Engineer: What part of the target does the binder cover?

Analyst: It covers a largely hydrophobic surface of strands, helices and loops, with basic residues at its rim. The target is an AMP-binding protein from Enterobacterales, possibly just one domain of it. Every structure and binding outcome here is computed by a model, and none is measured.

Engineer: The target sequence is: MATFISPILEALFRHARQAPESTALLCGDRRWSYRRLADRACMMAAALRHAGLKQQAVLLNLQKGPDAVAAMYACWLSGNHYVPIDFSQPTARIERIIAAASPALIVDEGWLSALDGRTDLDGAWPEAIAALGSPSPPFSILQAPQAPRKGCKSPMTC

The starting design, a 94-residue minibinder, is: SALMDEIRAYLRMAVAYMRERGIRSAFLFPLSEVTLGLLQAELGIDDDGAYVRSMSLSDAAGRELAAVPPEDEEDEDARWTLEEAERRMERALQ

Modelled complex:
């Protein structure tokens, strides 16, 4: 059985081990090495595990950038689902996403700031991604209620 | 383009996943190895097949590169076939 998430996670840590200082992310003028991305993702994952989250939706209320990417990896590493929210989207769409997600936790800038002060977390890189195993596809997918199709309210006028 | 090939692949993979599990409506948030964008989509399956309700692509800085429908449109219930949504996305990226 092929797993979709394991190759992506495996590649991250393979690069981090083999070429830790090479560029993993280039977001405008910010550059993150593979070491930095792996370290950040593992620290965030440790925090999610410490909070007891398993198979939960984690809302990402972050500016797009390296921390948001690290948070997505962290959700996969901890066995959770990420749901990124862009508050520039129409309010109705945001409300549908949040309602469908029923998120267990919101990761925002305050959450990240609180993480920086933590000394009680084990952010070690995993030895084997296969032990994390994941049948999940290489995307976060969130089941939602289906909107009614546009149409007539009366069978006689359709 | 490599970007559009990846988008097409993700949509088909997501639809296959939805069919396998009986999911009729879902939001899709892939992490693409194509470095220019974060794709977000709302997909559905009805008696006529798979459809896109909305789809948008942004770069890592948060700039919207393309959207179906445009992000400034209010709550639309329109349903596009995957092919139509992909064509609209491809045109917007040019």
């Amino acid at each position: 059985m092929a797993t979709f998430i394991s190759p992506i996670l495996e590649a991250l840590f393979r690069h981090a081990r083999q070429a830790p200082e090479s560029t993993a992310l280039l977001c405008g003028d910010r550059r993150w090495s593979y070491r930095r991305l792996a370290d950040r993702a593992c620290m965030m994952a440790a925090a999610l595990r410490h909070a007891g989250l398993k198979q939960q939706a984690v809302l990402l209320n972050l500016q797009k950038g390296p921390d948001a990417v690290a948070a997505m990896y962290a959700c996969w590493l901890s066995g959770n689902h990420y749901v990124p929210i862009d508050f520039s989207q129409p309010t109705a769409r945001i409300e549908r996403i949040i309602a469908a997600a029923s998120p267990a936790l919101i990761v925002d800038e305050g959450w990240l700031s609180a993480l920086d002060g933590r000394t009680d977390l084990d952010g070690a890189w995993p030895e084997a991604i296969a032990a994390l195993g994941s049948p999940s596809p290489p995307f976060s997918i969130l089941q939602a209620p289906q909107a009614p199709r546009k149409g007539c309210k009366s069978p006689m006028t359709c | 383009s490599a970007l559009m090939d990846e988008i097409r692949a993700y949509l088909r993979m997501a639809v296959a996943y939805m069919r396998e599990r009986g999911i009729r409506s879902a939001f899709l948030f892939p992490l693409s190895e194509v470095t220019l964008g974060l794709l977000q989509a709302e997909l559905g399956i009805d008696d006529d097949g798979a459809y896109v309700r909305s789809m948008s692509l942004s770069d890592a800085a948060g700039r919207e590169l393309a959207a179906v429908p445009p992000e400034d449109e209010e709550d639309e219930d329109a349903r596009w076939t995957l092919e139509e949504a992909e064509r609209r996305m491809e045109r917007a990226l040019q």

How do they fit together?

Analyst: The binder's first strand pairs with the target's backbone at Ser140, Leu142 and Ala144, while its first helix lies over target Pro137 to Ile141. Each round alters the parent, meaning the best design so far.

Engineer: We begin with binder glutamate 42 to aspartate. Glu42 forms a salt bridge with target Arg96. Is the variant predicted to be the better binder?

Analyst: No, it is predicted to be worse, so the parent stays. Asp42 keeps the negative charge on a shorter side chain and pairs with both Arg93 and Arg96. The contacts don't explain the loss, and an extra salt bridge evidently guarantees nothing.

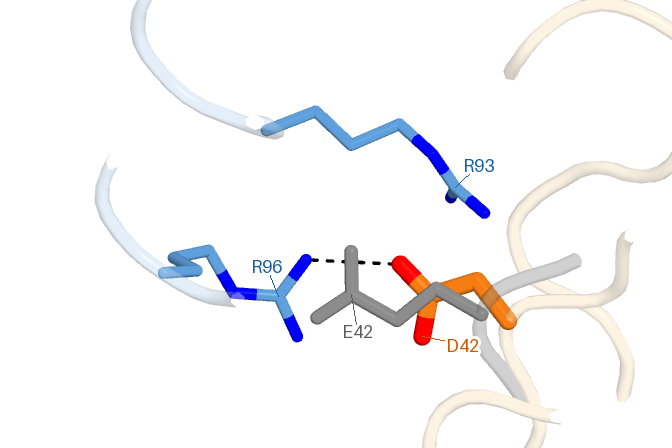
Glutamate 42 to aspartate beside target Arg93 and Arg96, with the old side chain in gray, the new one in orange and target residues in blue. Only one of the repeated predictions is pictured each time, with dashes for its possible hydrogen bonds; the text follows the consensus of the predictions, so the two can differ.

Engineer: Take leucine 36 to methionine, on the binder's second strand. Leu36 has no lasting contact with the target. Would this swap likely compromise the hold?

Analyst: Unlikely; the hold is predicted to tighten, and this becomes the parent. Met36 reaches target Leu25, and binder Phe29 gains contact with Leu142. Methionine's longer, flexible chain probably finds hydrophobic surface that branched leucine misses.

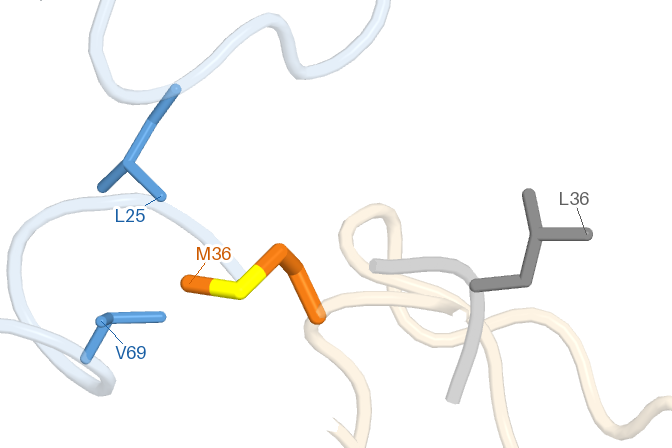
Leucine 36 to methionine near target Leu25 and Val69, with the old binder laid onto the new pose.

Engineer: Binder Ala14, in the first helix, rests against target Phe139. If we swap alanine 14 to tryptophan, would binding suffer?

Analyst: Yes, predicted binding suffers badly, and the swap is dropped. Trp14 still meets Phe139, but binder Tyr10 loses its contact with that ring. In this parent's surroundings, the bulky indole may crowd its neighbours.

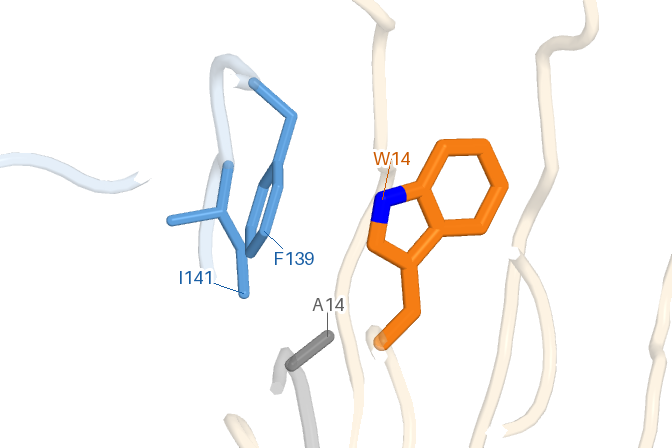
Alanine 14 to tryptophan beside target Phe139 and Ile141.

Engineer: What about phenylalanine 27 to tyrosine, on the first strand? Phe27 lies against target Arg96, Ile97 and Ala144, and pairs its backbone with Leu142. Is the effect on affinity positive, negative or null?

Analyst: Positive in the prediction, so Tyr27 is carried forward. It keeps the backbone pairing and sits against Ile97, Leu142 and Ala144. Binder Ser25 gains contact with Ala144 and a hydrogen bond to the Pro145 backbone, although Glu42 loses its Arg96 salt bridge. The ring may settle more snugly along the target strand, with a hydroxyl suited to the polar rim.

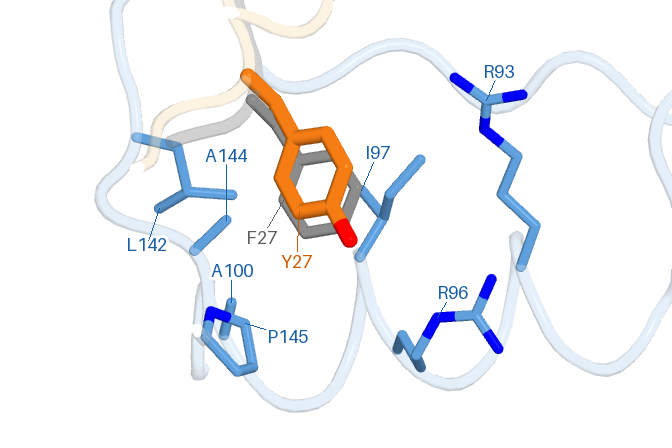
Phenylalanine 27 to tyrosine among target Arg96, Ile97, Leu142 and Ala144.

Engineer: This round combines methionine 18 to tryptophan, isoleucine 23 to leucine and serine 25 to isoleucine. Met18 grazes target Ile141, and Ile23 touches Gln143. Ser25 hydrogen-bonds to the backbone of Ala144 and Pro145 and lies against Gln146. Is the set neutral for binding?

Analyst: No, it is predicted to be highly detrimental, and the parent stands. The model cannot place this variant reliably. Isoleucine lacks serine's hydroxyl and tryptophan adds bulk, but no single swap can be blamed.

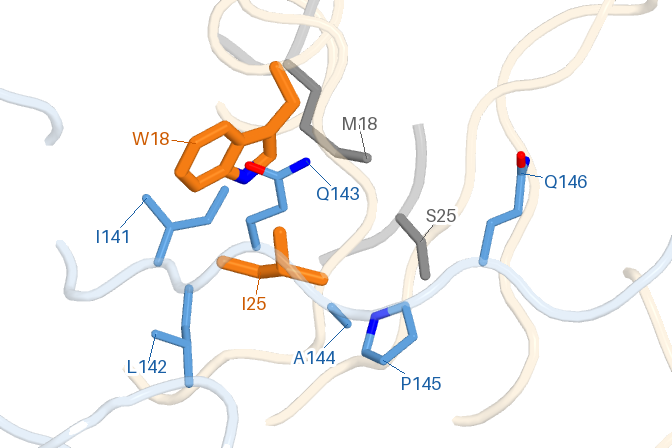
Serine 25 to isoleucine and methionine 18 to tryptophan along target Ile141 to Gln146, with the variant laid onto the parent's pose.

Engineer: Binder Leu28, on the first strand, nestles against target Phe139 and Ile141. With leucine 28 to arginine, does the variant bind less or more avidly than the parent?

Analyst: Far less avidly, the model predicts, so we keep leucine. No trustworthy binding arrangement emerges. Burying a charge between those hydrophobic side chains would probably cost too much.

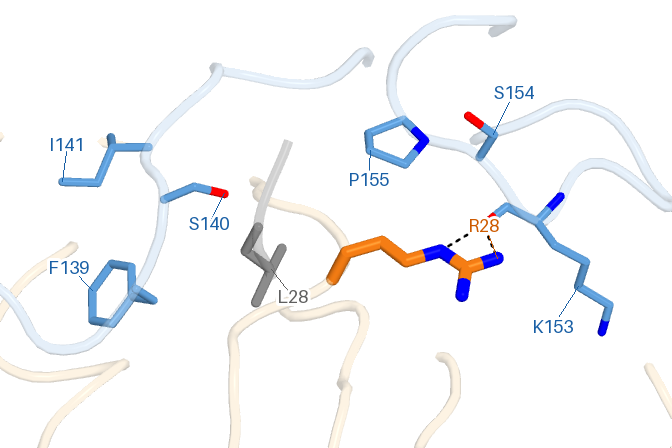
Leucine 28 to arginine near target Phe139, Ser140 and Ile141.

Engineer: Consider glutamate 33 to alanine. Glu33 sits in a binder loop and touches target Ile8. Is this variant predicted to bind better?

Analyst: No, much worse, and it is set aside. Ala33 makes no steady contact. Elsewhere, binder Tyr51 and Asp77 gain hydrogen bonds to Gln146 and the Lys150 backbone, while binder Arg79 comes near the like-charged Arg149. Glutamate's reach or charge may matter, though so small a contact hardly explains the size of the drop.

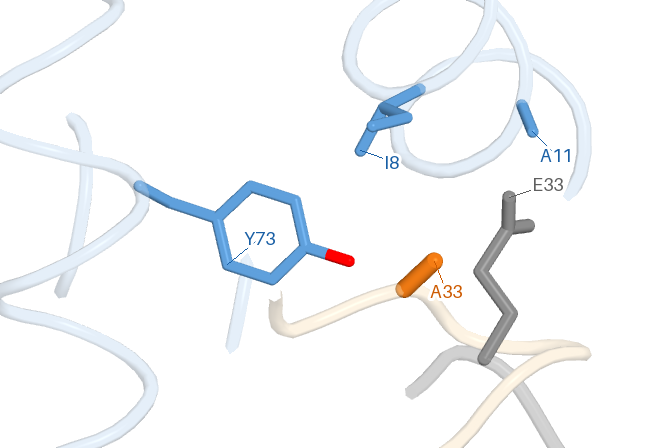
Glutamate 33 to alanine near target Ile8, Ala11 and Tyr73.

Engineer: Binder Phe29 lies against target Tyr82, Val83, Pro84 and Ser140, and its backbone hydrogen-bonds to Tyr82 and Ser140. Would phenylalanine 29 to valine likely weaken the hold?

Analyst: Yes, severely in the prediction, so Phe29 stays. The model finds no dependable pose. Valine suits a strand, but is probably too small to fill the space that the ring occupies.

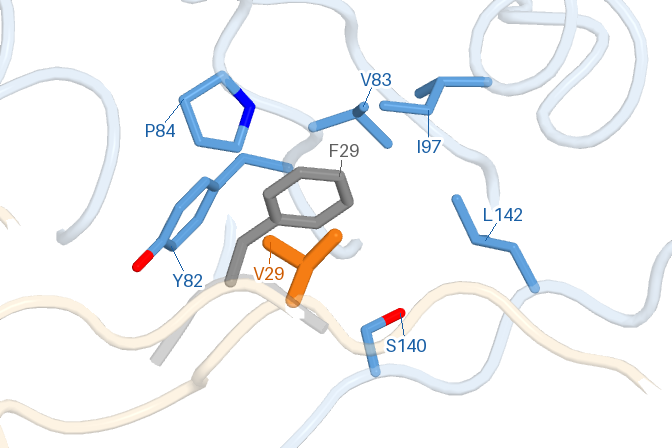
Phenylalanine 29 to valine among target Tyr82, Val83, Pro84 and Ser140.

Engineer: Now take tyrosine 17 to lysine, arginine 24 to histidine and arginine 79 to glutamine together. Tyr17 covers target Pro137 and Ile141, Arg24 brushes Gln146, and Arg79 skims Ala147 to Lys150. Would binding suffer?

Analyst: Yes, it is expected to suffer greatly, and none is kept. Lys17 only grazes Pro137, while His24 and Gln79 make no lasting contact. Binder Glu33 gains Ala11, but Leu28 loses Ile141 and Gln40 loses its hydrogen bond to Asp86. Removing the aromatic cover over Ile141 is a plausible cause, though the swaps aren't separated.

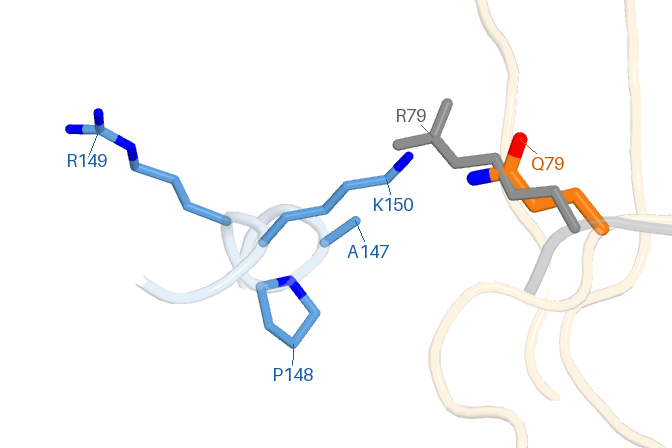
Arginine 79 to glutamine beside target Ala147, Pro148, Arg149 and Lys150.

Engineer: Another set is arginine 24 to asparagine, serine 25 to tyrosine and leucine 31 to glutamate. Arg24 and Ser25 lie along target Ala144 to Gln146, and Leu31 contacts Ile8, Met72 and Tyr73. Which way does affinity go?

Analyst: The predicted effect is strongly negative, leaving the parent unchanged. The variant's placement is too uncertain to read contacts from. A charge on Leu31's hydrophobic patch could be responsible, as could a large ring in serine's place.

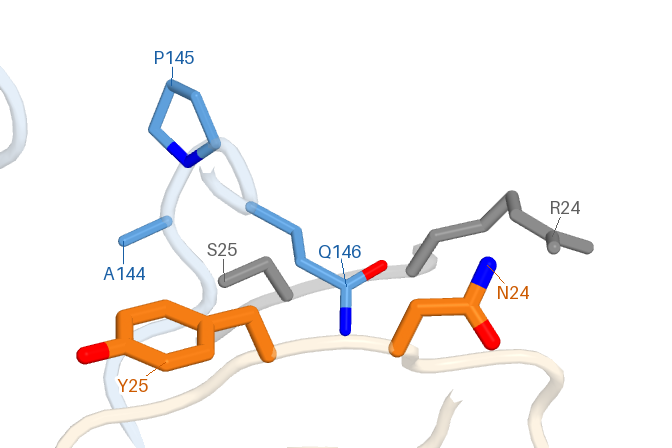
Serine 25 to tyrosine and arginine 24 to asparagine beside target Ala144, Pro145 and Gln146.

Engineer: Suppose we combine leucine 31 to isoleucine, isoleucine 45 to phenylalanine and tyrosine 51 to phenylalanine. Of these, only Leu31 steadily touches the target, on that same patch. Is this a neutral change?

Analyst: No, it is modelled as very detrimental and is discarded. Again there is no credible pose. Isoleucine branches closer to the backbone and may fit the patch poorly, or the other swaps may disturb the binder's own fold.

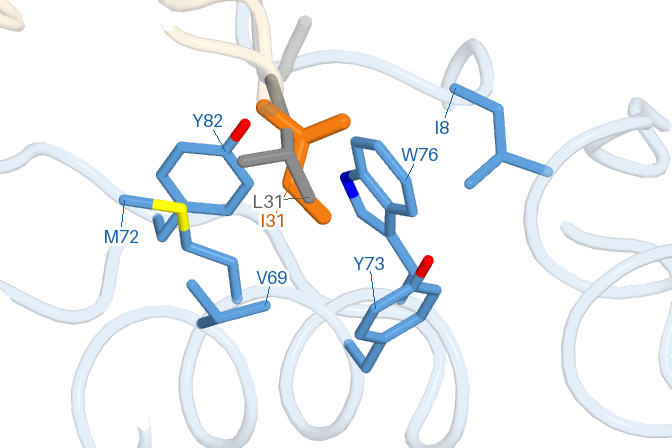
Leucine 31 to isoleucine near target Ile8, Met72, Tyr73 and Trp76.

Engineer: And serine 25 to arginine alone? Ser25 pairs with target Ala144, hydrogen-bonds to the Pro145 backbone and touches Gln146. Is binding less or more avid?

Analyst: Predicted binding is much less avid, so serine remains. Arg25 keeps the Ala144 pairing but loses the Pro145 bond and the Gln146 contact. Elsewhere, binder Ala60 pairs with Gly65, and binder Arg53 approaches the like-charged Arg93. A small hydroxyl-bearing side chain seems to fit best here, consistent with the variants containing isoleucine and tyrosine.

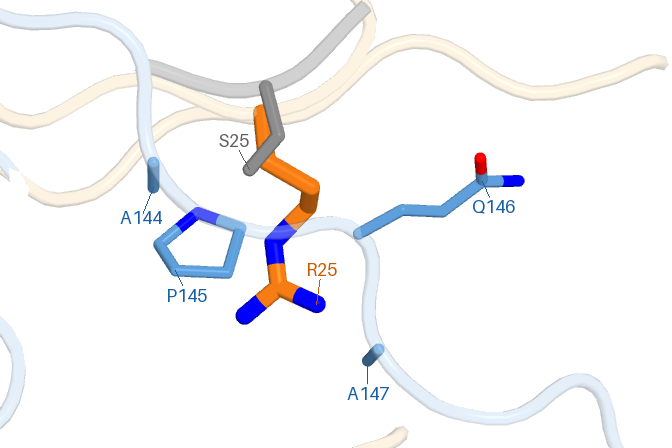
Serine 25 to arginine along target Ala144, Pro145, Gln146 and Ala147.

Engineer: This round joins alanine 14 to tryptophan, proline 30 to alanine and leucine 38 to histidine. Ala14 and Pro30 both touch target Phe139, and Leu38 contacts Met72 and Pro84. Is the variant predicted to be the better binder?

Analyst: Yes, predicted better, and all three swaps enter the parent. Trp14 rests on Phe139, Ala30 lightly touches Met72, Tyr82, Pro138 and Phe139, and His38 adds Lys64 to leucine's contacts. Binder Tyr10 again loses Phe139, but Tyr17 now reaches it, while Asp48 gains a salt bridge with Arg149 and Tyr51 a hydrogen bond to Gln146.

Tryptophan alone fares badly in an earlier parent, so context matters. Removing proline may make room around Phe139 or relax the strand, but no swap can take individual credit.

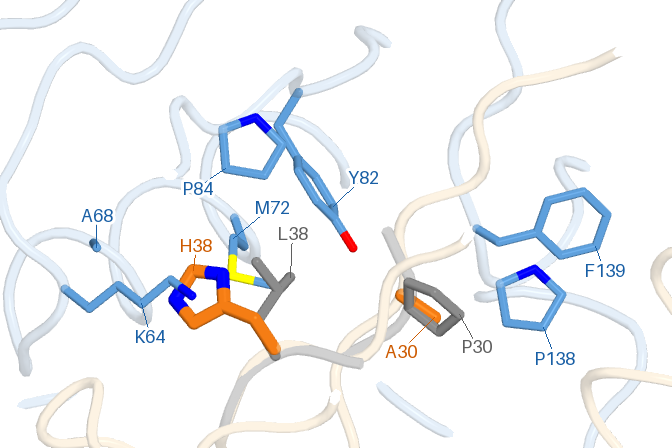
Leucine 38 to histidine and proline 30 to alanine near target Lys64, Met72, Tyr82, Pro84 and Phe139.

Engineer: Binder Glu33 now only brushes target Ile8. Would glutamate 33 to lysine compromise the hold?

Analyst: Yes, the predicted hold weakens sharply, so glutamate stays. Lys33 has no steady contact, and binder Leu31, Met36 and Ala61 lose Trp76, Tyr73 and Cys27, respectively. Since both short alanine and long lysine fare poorly, the acidic group may help position this loop, although no salt bridge to the target appears.

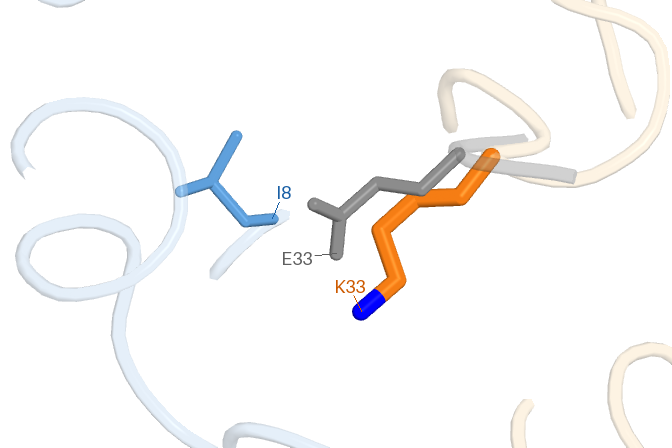
Glutamate 33 to lysine beside target Ile8.

Engineer: Binder Thr35, in the same loop, makes no lasting contact with the target. If we swap threonine 35 to valine, would binding suffer?

Analyst: No, it is predicted to improve, and this becomes the parent. Val35 also stays off the target. However, binder Phe29 gains contact with Tyr82, and the backbone hydrogen bond to Tyr82 shifts from Leu31 to Ala30, while Arg24 loses its backbone bond to Gln146. Exchanging a hydroxyl for a methyl probably acts indirectly, through the binder's local shape.

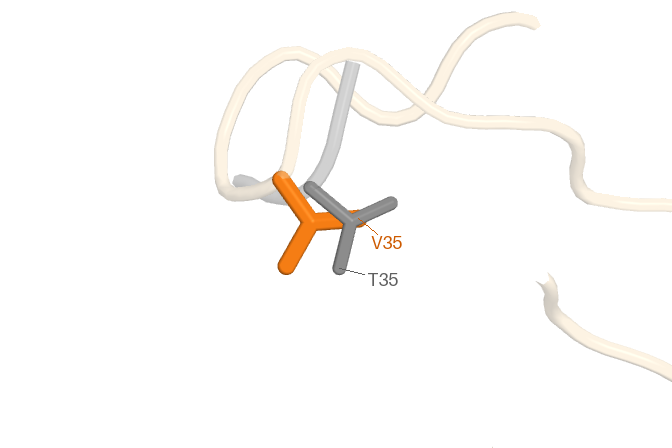
Threonine 35 to valine, with no target residue close enough to be drawn.

Engineer: Which design is best overall?

Analyst: That one, which is predicted to bind far better than the start, with a confidently modelled interface. It carries Trp14, Tyr27, Ala30, Val35, Met36 and His38.

Its sequence is: SALMDEIRAYLRMWVAYMRERGIRSAYLFALSEVVMGHLQAELGIDDDGAYVRSMSLSDAAGRELAAVPPEDEEDEDARWTLEEAERRMERALQ

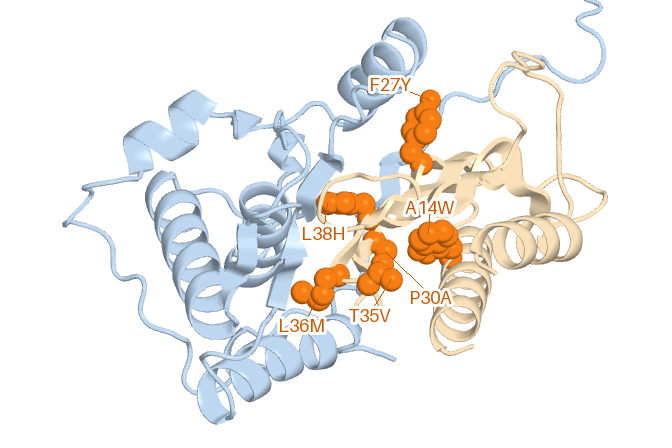
The final complex, with the target in pale blue, the binder in pale orange and side chains that differ from the start as orange spheres.

Engineer: So what does this target want from a binder?

Analyst: The predictions favor a strand paired with target Ser140, Leu142 and Ala144. It carries small, polar Ser25, aromatic Tyr27 against Ile97, hydrophobic Leu28 on Phe139 and Ile141, and a large ring at 29 against Tyr82 to Pro84. Leu31 and flexible Met36 cover the hydrophobic surface around target Tyr73, while binder Tyr17 covers Pro137 and Ile141.

They also favor glutamate at binder positions 33 and 42, valine at 35, and Trp14 when accompanied by Ala30 and His38. They disfavor a large side chain at 25, a small one at 29, loss of the acid at 33, and charge on the hydrophobic face at 28 and possibly at 17 and 31.